A histidine that accepts and passes on a phosphoryl group is the signature residue of the target, the phosphocarrier protein HPr from a bacterium of the Terrabacteria group. The binder is a nanobody of 113 residues, numbered sequentially along the chain.

Target sequence: MPEIKVRIASPVGLHARPASQFVKAAARHGGPVSIARPGAEPVDARSMLSVLSLAIGHGEEVVITAEGDNADATLAELSRLVSTADA

Starting nanobody: QVQLQESGGGLVQAGGSLRLSCAASGNISSLDYMGWYRQAPGKEREFVAAINWDGKSAYADSVKGRFTISRDNAKNTVYLQMNSLKPEDTAVYYCASLDDGYWGQGTQVTVSS

A model of the two together, with the target as the first chain:
Amino acid sequence: MPEIKVRIASPVGLHARPASQFVKAAARHGGPVSIARPGAEPVDARSMLSVLSLAIGHGEEVVITAEGDNADATLAELSRLVSTADA
Amino acid sequence: QVQLQESGGGLVQAGGSLRLSCAASGNISSLDYMGWYRQAPGKEREFVAAINWDGKSAYADSVKGRFTISRDNAKNTVYLQMNSLKPEDTAVYYCASLDDGYWGQGTQVTVSS
């Protein structure tokens, strides 16, 4: 099951518009996508409210997991979205 | 462009209650996810609560059971009912339109012991 560990570059963390763009990209994937703090219980990355509840801040690390066809391409897109300092 | 105006902040004793309001105006074509954040002096802005158009909500662990987010879609207004306030809740509270990334000016909440 493909996964990637990435640090959140957005100055606001995974909130507001960066979180919205992340969730929309995850929702375009044709299978499950999960996000978690390292070592913690994952949440559905396609659920805006679930992602916001993680309260992920600037510079924090997360683990993103995707299942199904094109999972590696989805993980690459999601990694790019959260690794840029676009607020 | 969307303008967000917070109101309802003030000074309150620990254990007390306040209700914040956030009125949205302007080109409000997309107000699905709205939220409240707060920033205490010397700290980074932190998530408090969010609500979608249908009224489903999420909360930071530190406020669960004490704060309630709600909305009146006819008035394009989002509320934060804050009960059992603690000095640790002292902060500037910001309303946000999460999809568009727009923020209000903030309203000060000060909780005295």

Every structure and binding change here is a computational prediction, not an observation.

That histidine, His15, lies in a target loop with Ala16, near the helical residues Arg17, Ser20, Met48, Leu49 and Leu52. At the start, the binder's framework residues Tyr37 and Phe47 rest against His15, with Tyr37 also hydrogen-bonding to it and Phe47 reaching Leu52. The binder's Tyr33 and Ala58 meet the hydrophobic patch around Leu49, while its CDR3 places Leu98 and Asp99 along the stretch from Ala16 to Ser20. Each step makes one substitution in the working design, the best nanobody so far, and is judged against it.

Problem: How would you characterise the impact of K56F on the bound state?

Solution: The bound state is predicted to be destabilised. Lys56, in CDR2, only grazes the target's Leu49, and phenylalanine does no more. The ring apparently adds a greasy surface without finding anywhere to bury it, so the lysine stays.

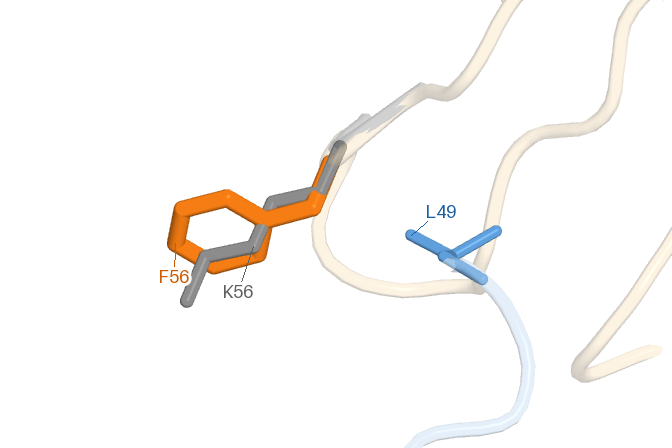
K56F beside the target's Leu49, with the old side chain in gray, the new one in orange and the target in blue. Throughout, dashed lines are the polar contacts of just the one model drawn; a bond that most other predictions lack is treated as absent in the text.

Problem: How would you describe the impact of D100W on binding?

Solution: Negative, by the prediction. Asp100, in CDR3, brushes the target's Arg17, and tryptophan remains just as peripheral. Losing a negative charge near an arginine may be the cost. The aspartate is kept.

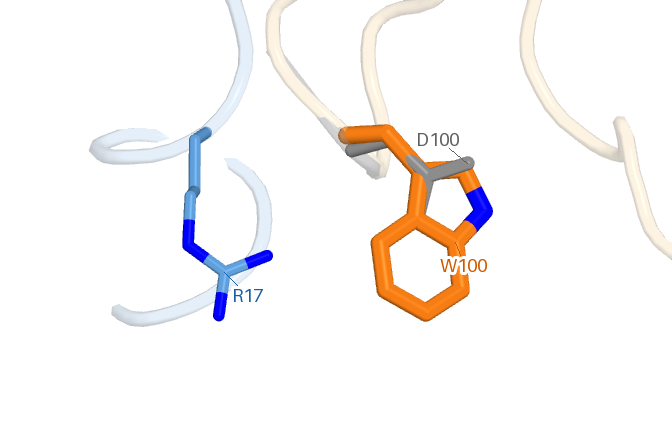
D100W shown with the target's Arg17.

Problem: Does Y33I improve complementarity at the interface with the target?

Solution: No, predicted binding worsens. Tyr33, in CDR1, lies across the target's Met48 and Leu49, whereas isoleucine holds only Met48. The binder's Phe47 also slips off His15. Isoleucine is hydrophobic but probably too short to span the patch, and it is not adopted.

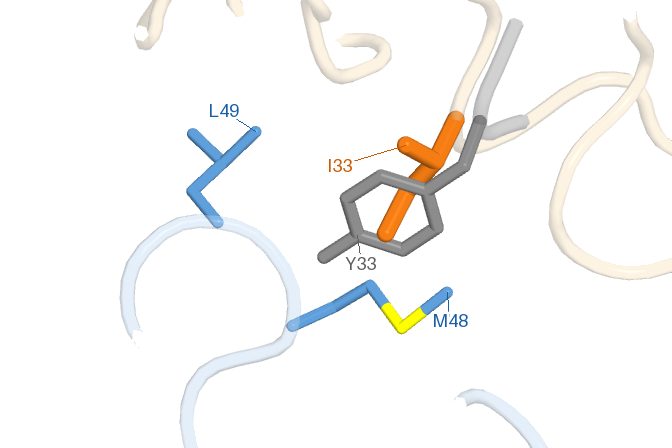
Y33I with Met48 and Leu49 of the target.

Problem: Does N52L do anything to binding at all?

Solution: Yes, it is predicted to weaken it greatly. Asn52, in CDR2, skims the target's Leu49, and with leucine there the complex cannot be modelled reliably. The contacts therefore offer no explanation, though the asparagine may help shape its loop. It remains in place.

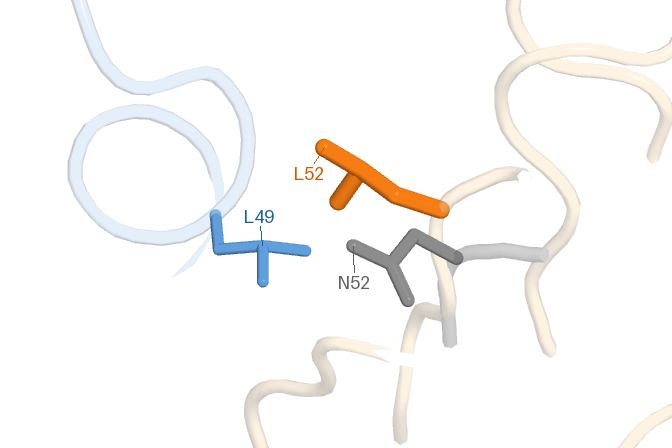
N52L near the target's Leu49.

Problem: Tighter or looser binding after A50M?

Solution: Much looser, as computed. Ala50, in CDR2, makes slight contact with the target's Leu49 and Leu52. The methionine variant yields no trustworthy arrangement of the two proteins, perhaps because a long side chain has too little room here. Alanine stays.

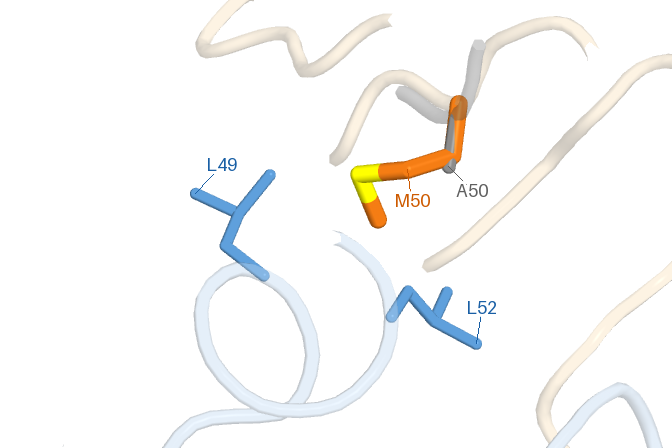
A50M alongside the target's Leu49 and Leu52.

Problem: Does G101V weaken or strengthen binding to the target?

Solution: It weakens the predicted binding. Gly101, in CDR3, hardly meets the target's Arg17, while valine presses against both Ala16 and Arg17, and the binder's Asn52 settles onto Leu49. But the binder loses the backbone hydrogen bond from Leu98 to Arg17 and the hydrogen bond from Asp99 to Ser20. Valine seems to disturb the loop more than its packing repays, so glycine is retained.

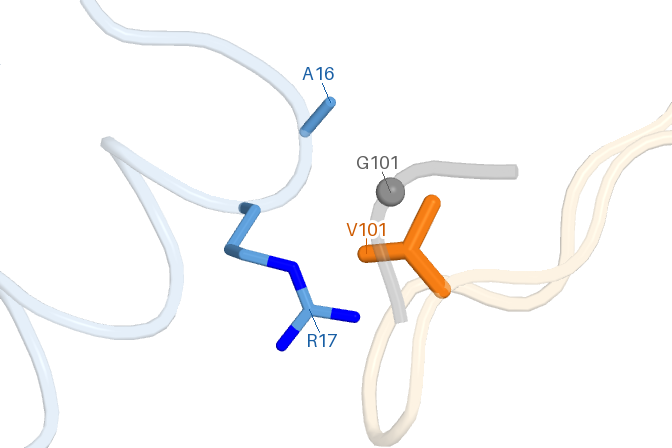
G101V with the target's Ala16 and Arg17.

Problem: What does S57T do to the bound state?

Solution: The modelled bound state is essentially unaltered. Serine and threonine at this CDR2 position both just brush the target's Leu49, so the added methyl group appears to have little to do. The working design keeps serine.

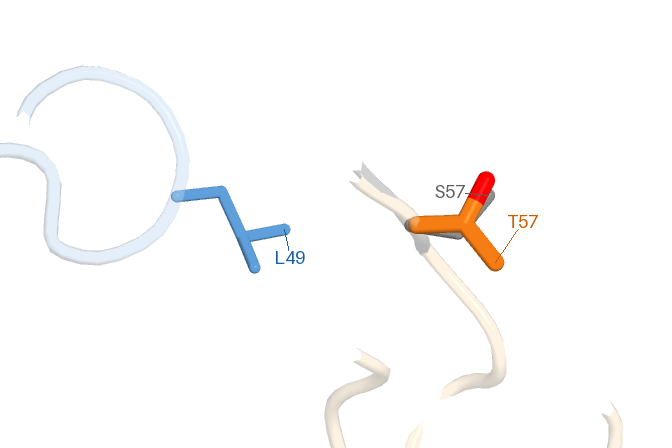
S57T next to Leu49 of the target.

Problem: How would you describe the effect of D100Y on binding?

Solution: Negative, most likely, going by the model. Tyrosine, like the aspartate it replaces, has only a glancing contact with the target's Arg17. Both aromatics tried here give up the charge and gain no packing, which suggests that the acid is useful even without a salt bridge. Asp100 stays.

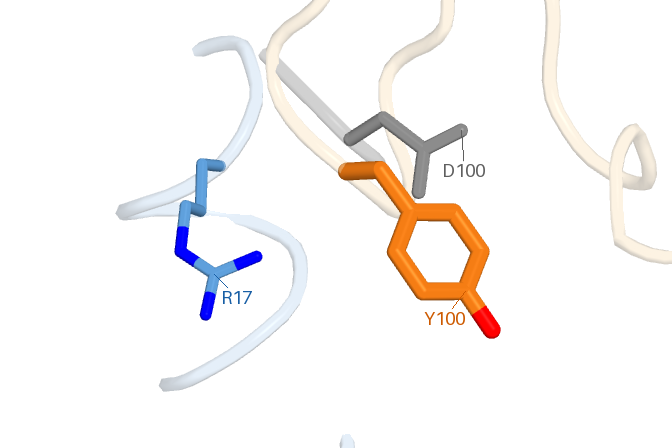
D100Y beside the target's Arg17.

Problem: Does L98E improve the fit with the target?

Solution: No, predicted binding is about unchanged. Leu98, in CDR3, sits against the target's Ala16 and Met48 and forms a backbone hydrogen bond with Arg17. Glutamate gives up Met48 and that bond, but keeps Ala16, hydrogen-bonds to its backbone and reaches Leu52. The binder's Phe47 gains the target's Ala55, while its Asp99 lets go of Ser20. Gains and losses seem to cancel, and leucine is kept.

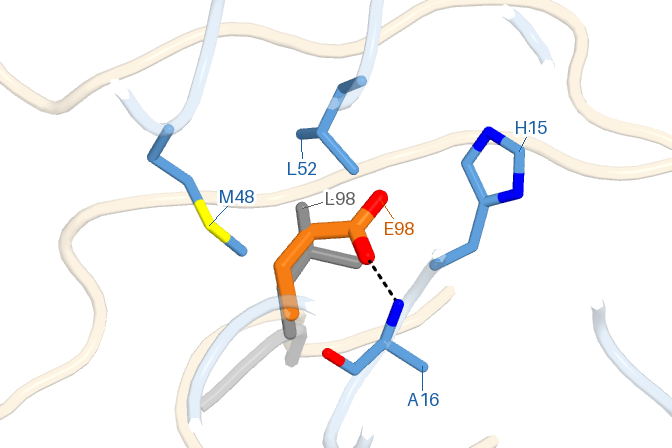
L98E among the target's His15, Ala16, Met48 and Leu52.

Problem: Does A58G make any difference to binding?

Solution: Yes, it is expected to weaken it. The methyl group of Ala58, in CDR2, nestles against the target's Leu49, whereas glycine only skirts Leu49 and Ser53. Even this small hydrophobic contact seems to matter, and glycine may also loosen the backbone. Alanine remains.

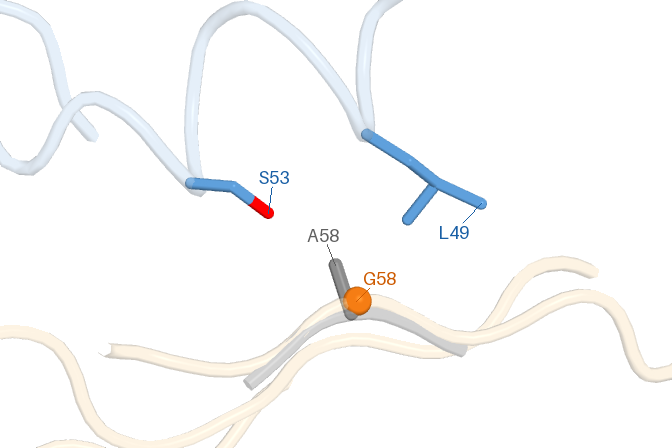
A58G with the target's Leu49 and Ser53.

Problem: Is binding tighter or looser after D99Y?

Solution: Looser, the model predicts. Asp99, in CDR3, hydrogen-bonds to the target's Ser20. Tyrosine retains a bond to Ser20 involving backbone and leans on Ser20 and Lys24, but the binder's Leu98 comes away from Met48. A bulky neutral ring probably suits this polar spot less well than a small acid, and it is set aside.

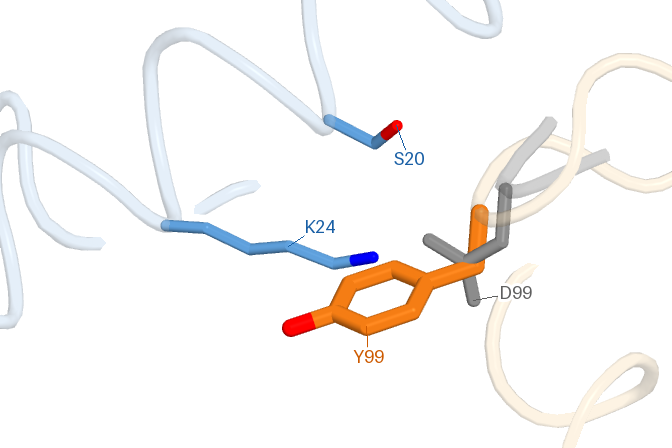
D99Y shown with the target's Ser20 and Lys24.

Problem: Does L98F weaken or strengthen binding to the target?

Solution: It strengthens the predicted binding. Phenylalanine keeps leucine's contacts with the target's Ala16 and Met48 and adds Leu52, although the backbone bond to Arg17 goes. Elsewhere in the binder, Tyr37 gains a hydrogen bond to the Ala16 backbone, Asp99 forms a salt bridge with Lys24, and Trp103 meets Val12. The ring plausibly fills the space better and seats its neighbours too. L98F joins the working design.

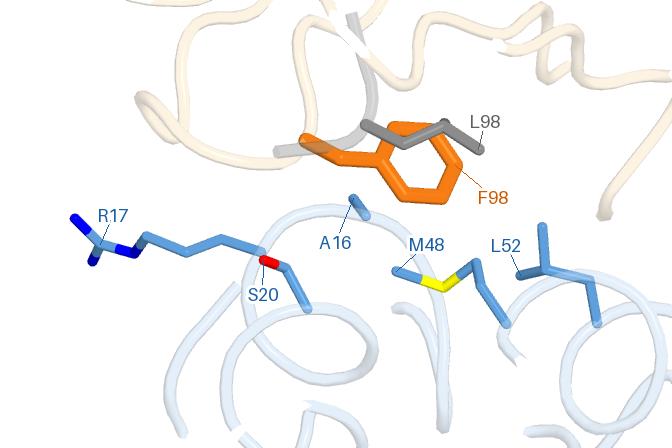
L98F surrounded by the target's Ala16, Arg17, Ser20, Met48 and Leu52.

Problem: How would you characterise the impact of D99H on the bound state?

Solution: The computed bound state is destabilised. Asp99 now has both a hydrogen bond to the target's Ser20 and a salt bridge with Lys24, and histidine manages only a hydrogen bond to Lys24. As with tyrosine, the missing negative charge is a likely cause. Aspartate stays.

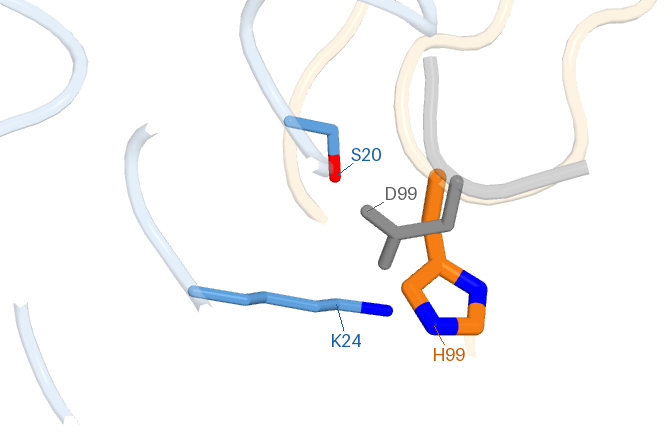
D99H facing the target's Ser20 and Lys24.

Problem: How would you describe the impact of Y33V on binding?

Solution: Strongly negative, in the prediction. Valine keeps the target's Met48 but loses Leu49, which the binder's Asn52 takes up. The binder's Phe98 also leaves Ala16, and Asp99 trades its hydrogen bond and salt bridge for bonds to Ser20 and Lys24 involving backbone. So small a residue seems to unsettle the wider interface, and tyrosine is retained.

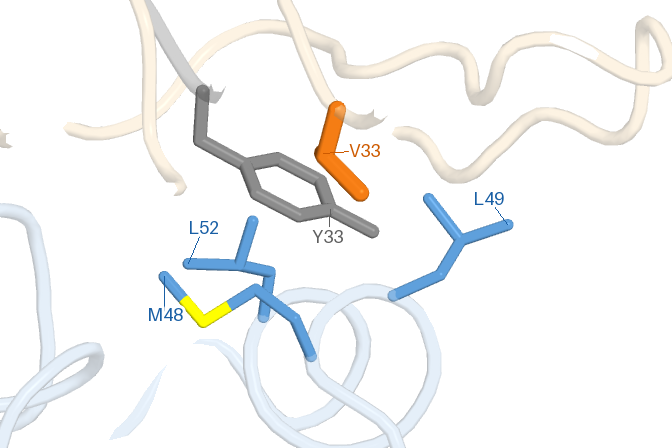
Y33V with the target's Met48, Leu49 and Leu52.

Problem: Does Y33R improve complementarity at the interface?

Solution: No, predicted binding worsens sharply. No dependable model of the complex emerges, so arginine's contacts are unknown. A positive charge is presumably a poor replacement for a ring lying on the target's Met48 and Leu49. The working design is unchanged.

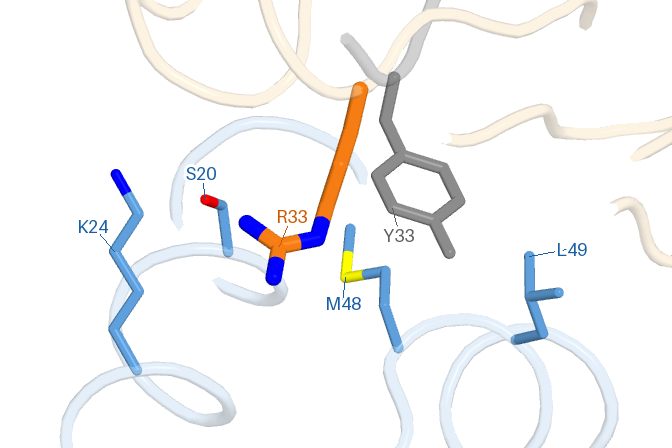
Y33R shown with the target's Ser20, Lys24, Met48 and Leu49.

Problem: Does Y33Q do anything to binding at all?

Solution: Yes, it weakens the modelled binding greatly. Glutamine touches the target's Met48 but, unlike tyrosine, misses Leu49. The binder's Asn52 again moves onto Leu49, and its Trp103 loses Val12. A flexible polar chain seems unable to stand in for a broad ring, so Tyr33 remains.

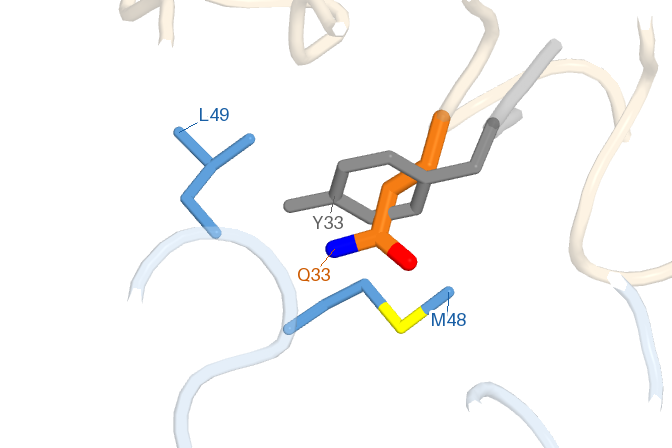
Y33Q beside the target's Met48 and Leu49.

Problem: Tighter or looser binding after Y33W?

Solution: Tighter, according to the model. Tryptophan covers the target's Met48 and Leu49, as tyrosine does, and extends to Leu52. The binder's Lys56 now rests on Leu49 and its Ala58 on Leu52. Together with the other variants here, this suggests that the patch rewards a wide aromatic face. Y33W is carried forward.

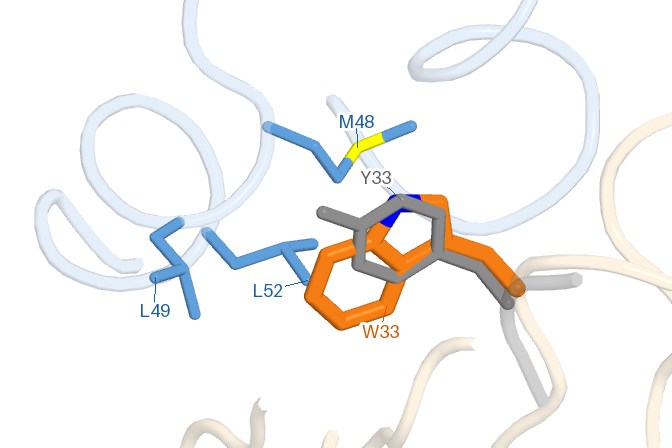
Y33W with Met48, Leu49 and Leu52 of the target.

Problem: Does F98L weaken or strengthen binding to the target?

Solution: It weakens predicted binding by a large margin. Restored alongside Trp33, leucine reaches the target's Ala16, Met48 and Leu52, just as phenylalanine does, and regains the backbone bond to Arg17. However, the binder's Ala58 loses Leu52 and its Asp99 loses the salt bridge with Lys24. Phenylalanine's value may lie partly in how it positions the rest of the interface, and it stays.

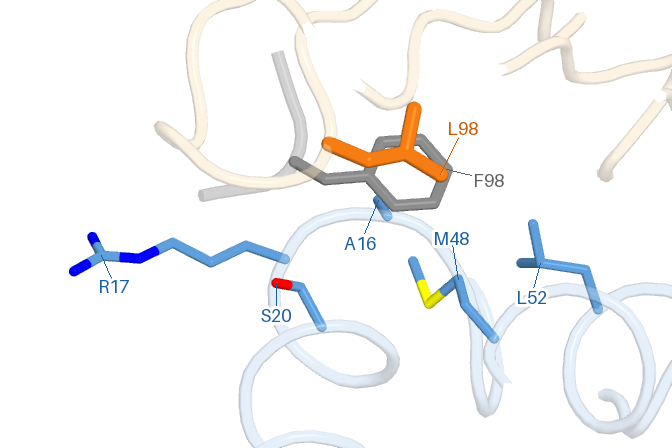
F98L amid the target's Ala16, Arg17, Ser20, Met48 and Leu52.

Problem: What is the impact of A50L on the bound state?

Solution: The bound state is predicted to be greatly destabilised. Ala50 now only grazes the target's Leu52, whereas leucine sits firmly against Leu49 and Leu52. Yet the binder's Trp33 and Ala58 both lose Leu52, and its Trp103 loses Val12. As with methionine, extra bulk probably crowds the interface. Alanine is kept.

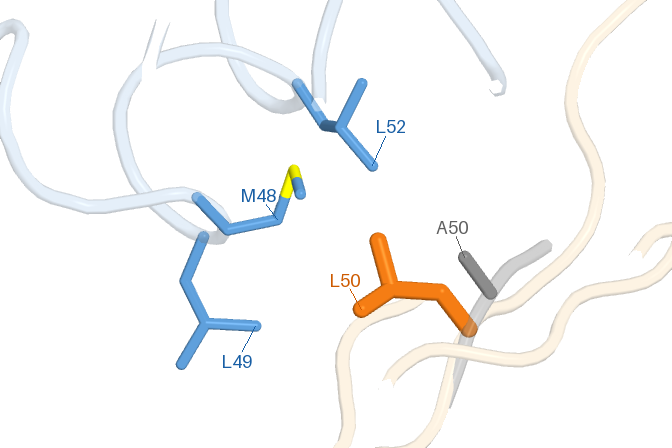
A50L with the target's Met48, Leu49 and Leu52.

The best design overall carries L98F and Y33W. It is predicted to bind far better than the starting nanobody, and its interface is modelled with confidence.

Final nanobody: QVQLQESGGGLVQAGGSLRLSCAASGNISSLDWMGWYRQAPGKEREFVAAINWDGKSAYADSVKGRFTISRDNAKNTVYLQMNSLKPEDTAVYYCASFDDGYWGQGTQVTVSS

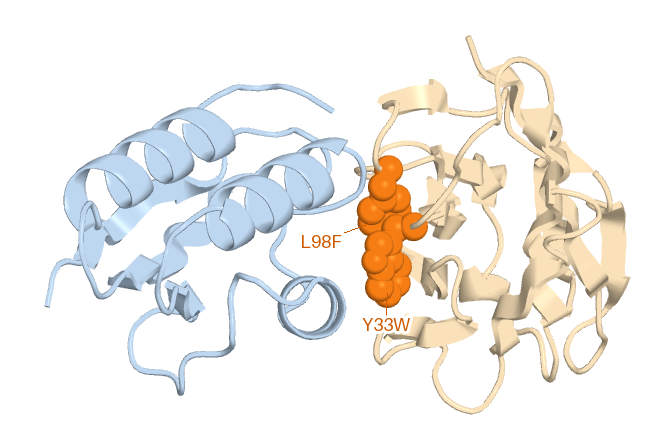
The whole final complex, with the target in pale blue, the binder in pale orange and the side chains that differ from the start as orange spheres.

The predictions favor broad aromatic cover for the target's Met48, Leu49 and Leu52: tryptophan at binder position 33 and phenylalanine at 98, which also meets Ala16. The binder's Lys56 and Ala58 line the edge of this patch. Its framework holds the target's loops, with Tyr37 and Phe47 against His15, Tyr37 bonded to the Ala16 backbone, Trp103 on Val12 and Ala16, and Glu44 against His58, though none of these is varied here.

On the polar side, the predictions favor aspartate at binder position 99, for the target's Ser20 and Lys24, and at 100, near Arg17. They also favor keeping the binder's Ala50 and Gly101 small and its Asn52 as it is. They count against small or non-aromatic residues at 33, glycine at 58, rings at 56, 99 or 100, and any added bulk that wins a local contact by displacing its neighbours.